User: The target is a mobile element protein from Vibrionaceae.

Target sequence: MAAKYVAPYRTKGKNDLNVAVAICEAVQRPATLFVPIKSPEQQAIFSVHRMREHWVRDQTAIMNRIRALLSELGLVTPVGRSSLMKHVPLIFEDAESELPQLARVVIHDAYQHLDALNQRIANNEQTFESFAKISNSVQRIMKVRGVGPQTATAILASIGNGAQFDKGRDFSAWLS

Starting binder: GLSPEEKEELKEEAAELTEEANKLAKKYRKEKEEYVAKYGDDDLPESLINLRKIIAILFGIAANIIKILLEND

Folding the sequences together gives this model.
Amino acid sequence: MAAKYVAPYRTKGKNDLNVAVAICEAVQRPATLFVPIKSPEQQAIFSVHRMREHWVRDQTAIMNRIRALLSELGLVTPVGRSSLMKHVPLIFEDAESELPQLARVVIHDAYQHLDALNQRIANNEQTFESFAKISNSVQRIMKVRGVGPQTATAILASIGNGAQFDKGRDFSAWLS
Amino acid sequence: GLSPEEKEELKEEAAELTEEANKLAKKYRKEKEEYVAKYGDDDLPESLINLRKIIAILFGIAANIIKILLEND
Repeated sequence: MAAKYVAPYRTKGKNDLNVAVAICEAVQRPATLFVPIKSPEQQAIFSVHRMREHWVRDQTAIMNRIRALLSELGLVTPVGRSSLMKHVPLIFEDAESELPQLARVVIHDAYQHLDALNQRIANNEQTFESFAKISNSVQRIMKVRGVGPQTATAILASIGNGAQFDKGRDFSAWLS
Repeated sequence: GLSPEEKEELKEEAAELTEEANKLAKKYRKEKEEYVAKYGDDDLPESLINLRKIIAILFGIAANIIKILLEND
């Protein structure tokens, strides 16, 4: 289906008219609506999303730093994030590598930091799943097909703090 | 308010938007990873910036439909 993200939906009958009106309203509404955050749990899930955004940004930065360090030492790193994650441990574990010992220590420390960030980001999924088990609002949002715990909690957070969101940034954090 | 049938049609529209946005998000992440590996991550091409905007619009519309559904519950 071509992405027809603008309002002209076709009407297919009297029920379709009411649906078409609701869709037009949804398109014309701001992507984020401000609603005061009413519970500590809602404020916490917003903070988890905000911290996740920072950890993903840090993950990218440390990966680029590791690539730069290896390149300065004449080591070719593979293209792509997942390939880098596979190859960096092999590089510093290779006893026959001509890598100086001090460089090995620095790269190892950087890789350990990356691994910690990966673990924090992976743990966020468990946090979103746990919150979904106790939040009626998240459970209701998840009744929509394709909406899992991460997306549902992001929707809830965007409703509860619209003043901090620009439209692209709130959902772009999810994309990272 | 909305009839149960009308609520179900809105729910289906939100689901379709979310599924399309999810599909485009997978495409975006793959293409961004490939681009960054070749050129660095300082300046994404306009095609990736536009794709990111489309994804955000689809999620935004889906989120607004879901809010309308919650308001009419």

All structures and effects of edits here are computed predictions, not measurements.

For the first step, determine whether the binder's E9N/K11I/E19W variant retains, exceeds or falls short of the starting design's binding.

Reply: It is predicted to fall far short. In the first helix, E9 lies against target V19, K11 against target K143 and V144, and E19 forms a salt bridge with target R145. The variant has no reliable placement. Losing that bridge may contribute, but the edits cannot be separated.

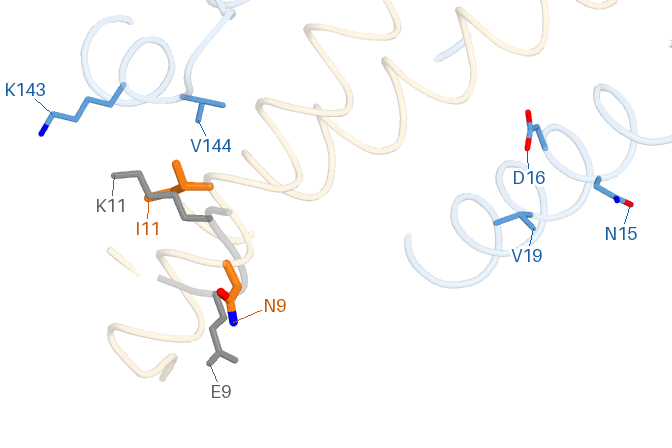
K11I and E9N near target D16, V19, K143 and V144, with old side chains gray, new ones orange and target residues blue. These views use one predicted model apiece and draw its polar contacts as dashes; only those that persist from model to model count as bonds in the text.

User: Does binding survive G60D intact?

Reply: No, predicted binding weakens sharply. G60, in the second helix, only grazes target A31 and F171, and the variant finds no convincing fit. A charged side chain probably suits this nonpolar spot poorly.

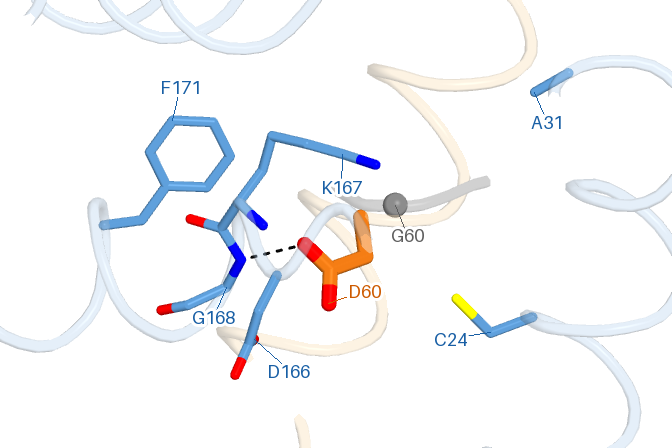
G60D near target A31 and F171.

User: Is E12Q/E20Q/A63L harmful or helpful?

Reply: Very harmful, the prediction suggests, leaving no dependable complex. E12 pairs with target R145, E20 has no stable partner, and A63 nestles against target I155. Leucine might crowd that spot, though it isn't tested alone.

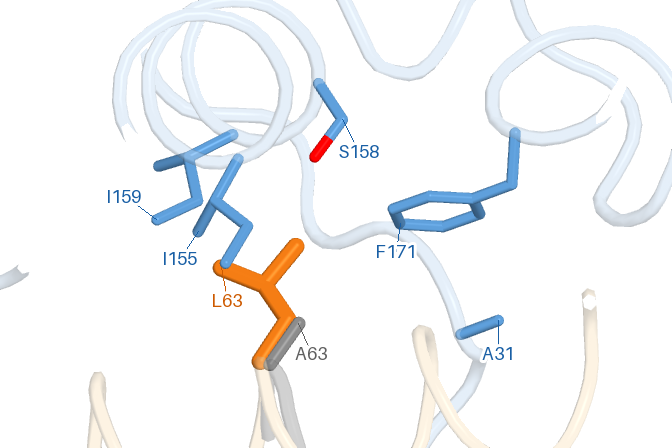
A63L near target I155 and F171, overlaid on the parent's pose.

User: Would L70F likely compromise the binder's hold?

Reply: Unlikely; the predicted hold stays about the same. L70, near the end of the second helix, rests against target R140 and I141. Phenylalanine keeps both and reaches target S137 and I159, while the binder shifts and its E6 leaves target N15 and N18. The extra reach brings no net gain, so the parent sequence stays.

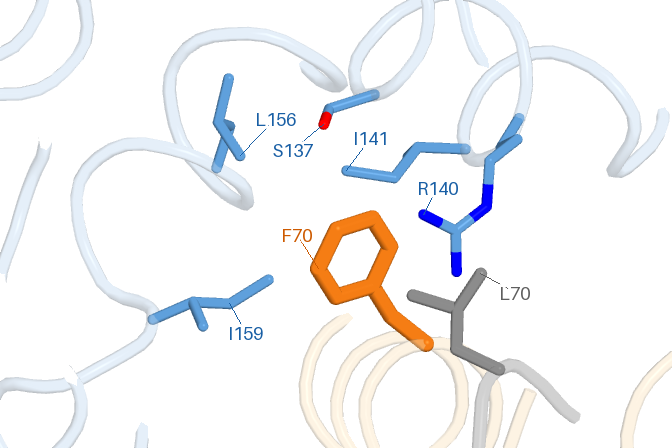
L70F among target S137, R140, I141 and I159.

User: Does I61E retain, exceed or fall short of the parent's binding?

Reply: It falls short in the prediction. I61 leans on target V27, whereas glutamate only brushes it and target C24 in a shifted pose. A charge is probably a poor replacement for that hydrophobic contact.

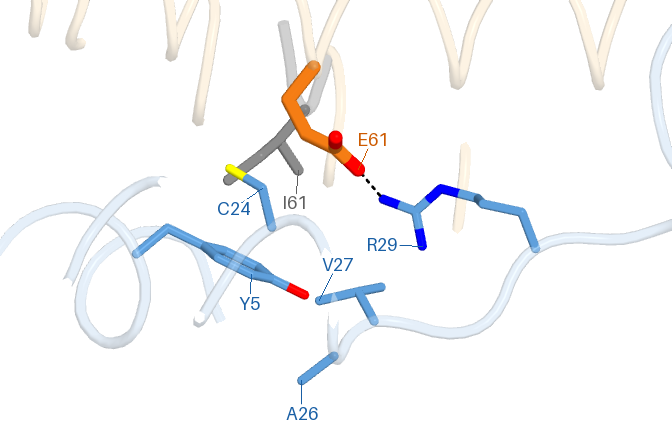
I61E near target C24 and V27.

User: Does binding come through A37F/I66M intact?

Reply: No, it is predicted to weaken greatly, with no trustworthy pose. A37 touches target V79, and I66 fits among target I141, V144 and I155. Both replacements are hydrophobic, so size or shape may be the trouble at either site.

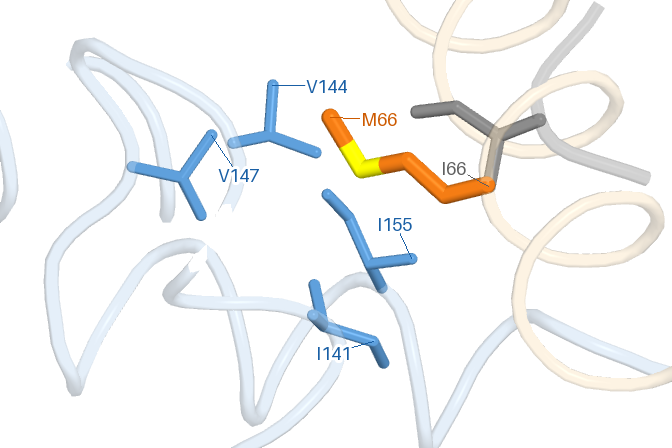
I66M among target I141, V144 and I155.

User: Does K11Q/E13Q/E46A help or harm?

Reply: Neither, going by the prediction. Q11 loosens the contact with target K143 and V144, Q13 leaves target I23, and position 46 has no steady partner either way. As the binder shifts, its I54 and I57 meet target L17 and C24, perhaps compensating. The edits aren't kept.

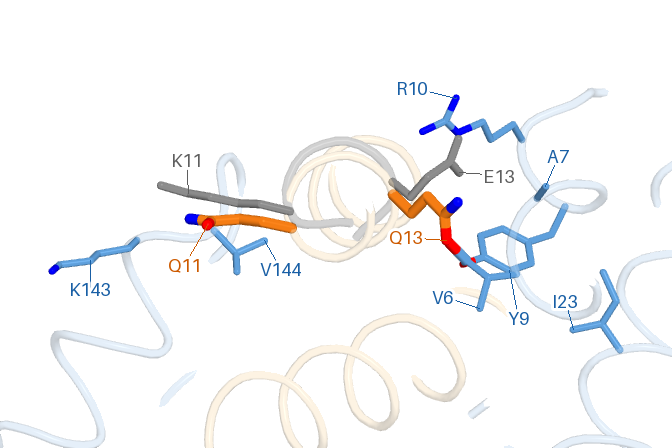
E13Q and K11Q near target V6, I23, K143 and V144.

User: Is A14Y likely to compromise the hold?

Reply: Yes, severely, as modelled. A14 sits just at the edge of target V144, and the tyrosine variant has no credible placement. There is probably too little room for a ring.

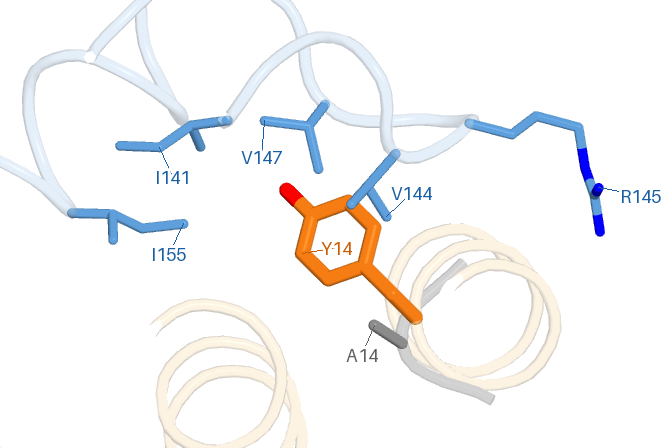
A14Y near target V144 and V147, overlaid on the parent's pose.

User: Determine whether A15S/N22Q/A56I retains, exceeds or falls short of the parent's binding.

Reply: It exceeds it in the prediction and becomes the parent sequence. A15 simply touches target R145, while serine adds hydrogen bonding, including to its backbone. Q22 keeps N22's hydrogen bond to the target G146 backbone and, being longer, also bonds to target T151 and meets W174. Position 56 stays in faint contact with target G168 and F171. The pose shifts, and binder R29 bonds to the backbone of target L175 and S176. The added hydrogen bonds plausibly help, though no single edit can be credited.

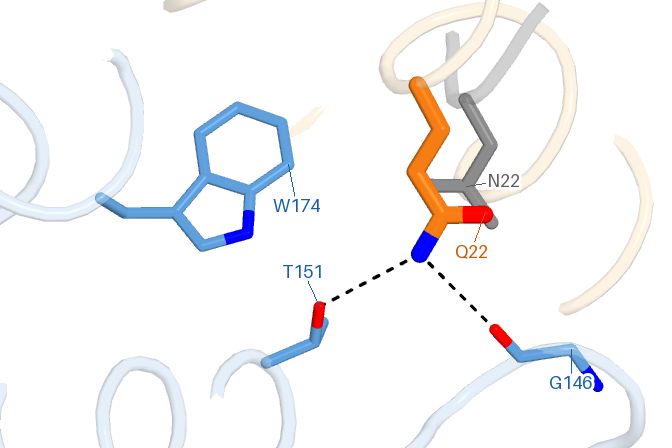
N22Q near target G146, T151 and W174.

User: Does binding survive E12D/F59M?

Reply: Yes, and predicted binding improves, so both edits carry forward. The shorter D12 gives up the salt bridge to target R145. M59 keeps phenylalanine's contacts with target I155, F171 and W174 but drops T151 and A154. Flexible methionine may settle better here, but the contacts alone don't explain the gain.

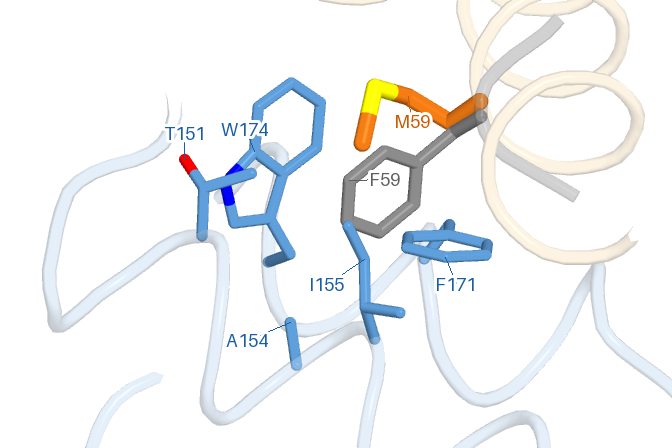
F59M among target T151, A154, I155, F171 and W174.

User: Is E16L/E20M/E33H harmful or helpful?

Reply: Apparently neither, as computed, and the parent stays. E16 and E20 lack steady partners; in a shifted pose, L16 meets target V6 and R10, and M20 meets target V19, A20 and I23. Position 33 remains peripheral. Covering more of the target doesn't necessarily improve a design.

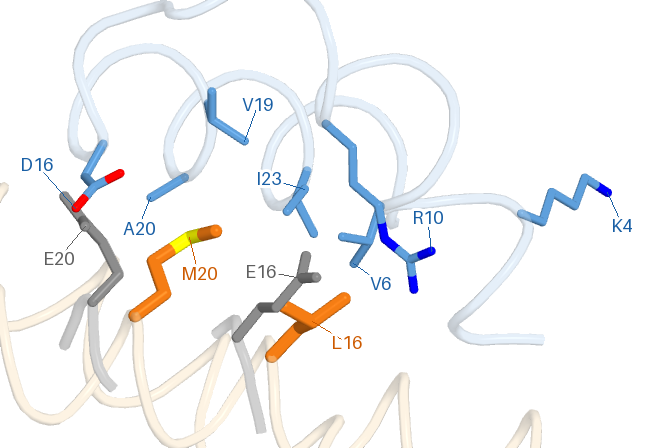
E20M and E16L near target V6, R10, V19, A20 and I23.

User: Would E9R/L70Y likely loosen the hold?

Reply: Yes, drastically in the prediction, with no reliable pose. E9 sits near target D16, so arginine might seem a good match. L70 lies against target R140 and I141. Since phenylalanine is tolerated there, tyrosine's hydroxyl or the arginine could be responsible.

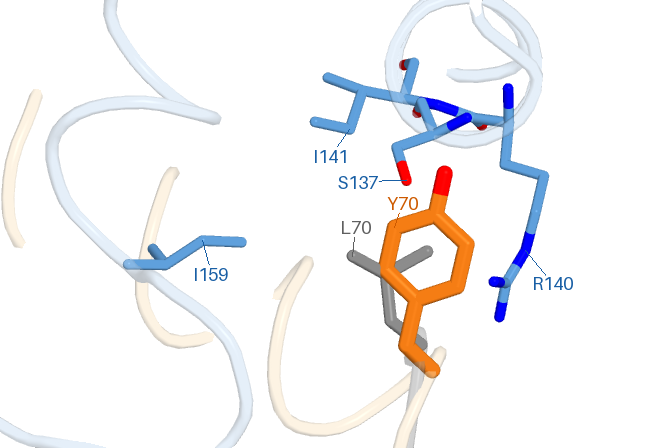
L70Y near target R140 and I141, overlaid on the parent's pose.

User: Does N64E/I66L match, exceed or fall short of the parent?

Reply: Its predicted binding falls far short, and its placement is uncertain. N64 hydrogen-bonds to target K167 and the A26 backbone; glutamate cannot donate to a backbone carbonyl. Leucine reshapes the contact with target I141, V144 and I155. Both variants that replace I66 fare badly, but each carries another edit.

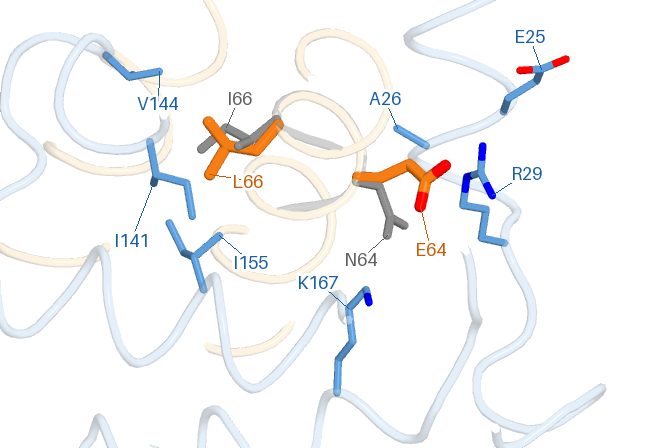
N64E and I66L near target A26, K167, I141, V144 and I155, overlaid on the parent's pose.

User: Does binding stay intact with T18V?

Reply: Yes, and it is predicted to improve, making this the parent sequence. Both residues sit against target V147, but valine swaps a hydroxyl for a methyl, which probably suits that nonpolar neighbor. The binder also shifts, bringing its L58 onto target V6.

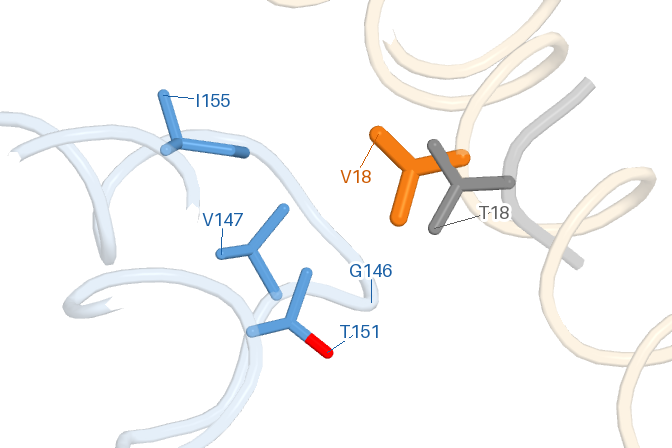
T18V near target V147, T151 and I155.

User: Is A21E helpful or harmful?

Reply: Very harmful, by the prediction. Alanine and glutamate both just skim target W174, but neighboring binder Q22 loses its contact with that ring. An unpaired charge may be costly here, though the small contact change hardly explains so large a drop.

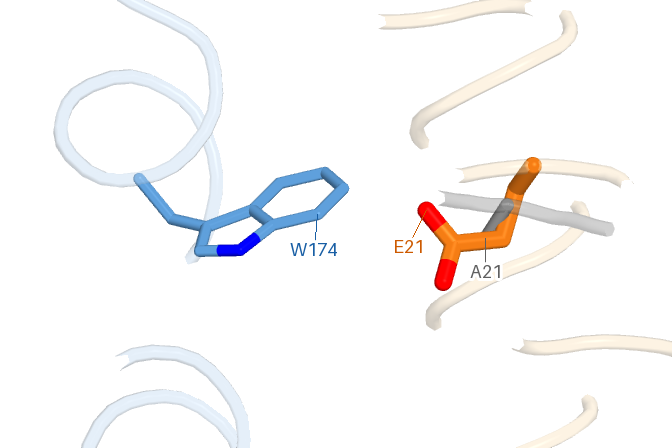
A21E beside target W174.

User: Would I55V compromise the hold?

Reply: Unlikely; the modelled hold is about the same. Valine keeps isoleucine's contacts with target W174 and L175, so the extra carbon seems dispensable. The parent is unchanged.

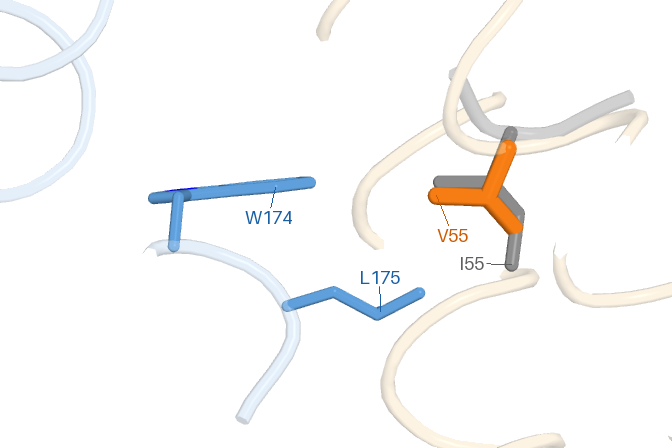
I55V against target W174 and L175.

User: Determine whether K11N/I55V/L58K retains, exceeds or falls short of the parent's binding.

Reply: It retains it in the prediction, without replacing the parent. The pose shifts, N11 sits closer to target V144 than lysine does, and V55 keeps target W174 and L175. K58 loses leucine's contact with target V6, which therefore seems nonessential.

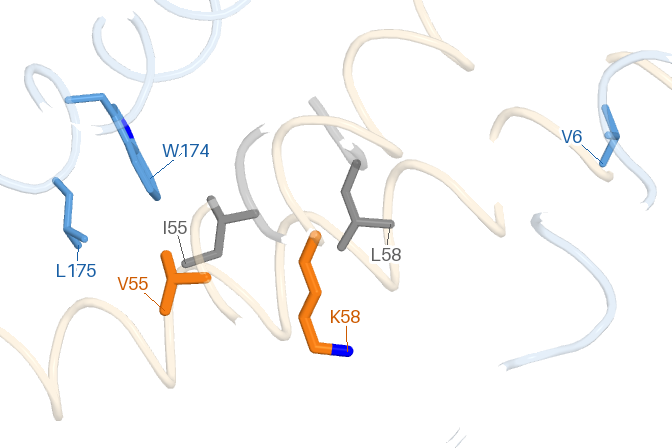
I55V and L58K near target V6, W174 and L175.

User: Does binding survive L24I/I56T/L70F intact?

Reply: No, predicted binding weakens. Position 24 has no steady partner either way, T56 moves from target G168 to F165, and F70 adds target S137. In the shifted pose, binder R52 loses its hydrogen bond to target S172, and binder A63 leaves target F171. Because L70F alone is neutral in an earlier parent, the polar T56 is a reasonable but unproven suspect.

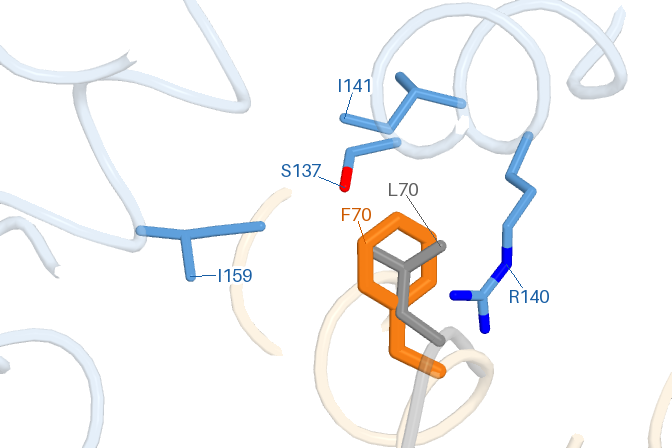
L70F among target S137, R140, I141 and I159.

User: Which design is best overall, and what does this target want from a binder?

Reply: The best carries E12D/A15S/T18V/N22Q/A56I/F59M and is predicted to bind far better than the start, with a confidently modelled interface.

Final binder: GLSPEEKEELKDEASELVEEAQKLAKKYRKEKEEYVAKYGDDDLPESLINLRKIIIILMGIAANIIKILLEND

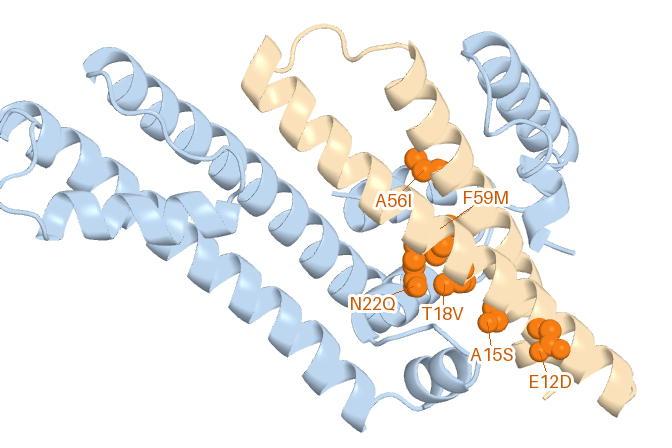
The final complex, target pale blue and binder pale orange, with side chains that differ from the start as orange spheres.

The predictions favor a hydrophobic core: binder V18 against target V147, M59 against target I155, F171 and W174, and I66 among target I141, V144 and I155. Binder position 55 accepts isoleucine or valine beside target W174 and L175, and position 70 accepts leucine or phenylalanine beside target R140 and I141.

Around this core, the favored design has polar side chains that reach the target's backbone: S15 to target R145, Q22 to target G146, and R29 to target W174 through S176. Binder D73 adds a salt bridge to target R140.

The predictions argue against acidic residues at binder positions 21, 60 and 61, and against a bulky ring at 14. Less certainly, since the evidence comes from combined edits, they favor keeping A63 small and preserving isoleucine at 56 and 66.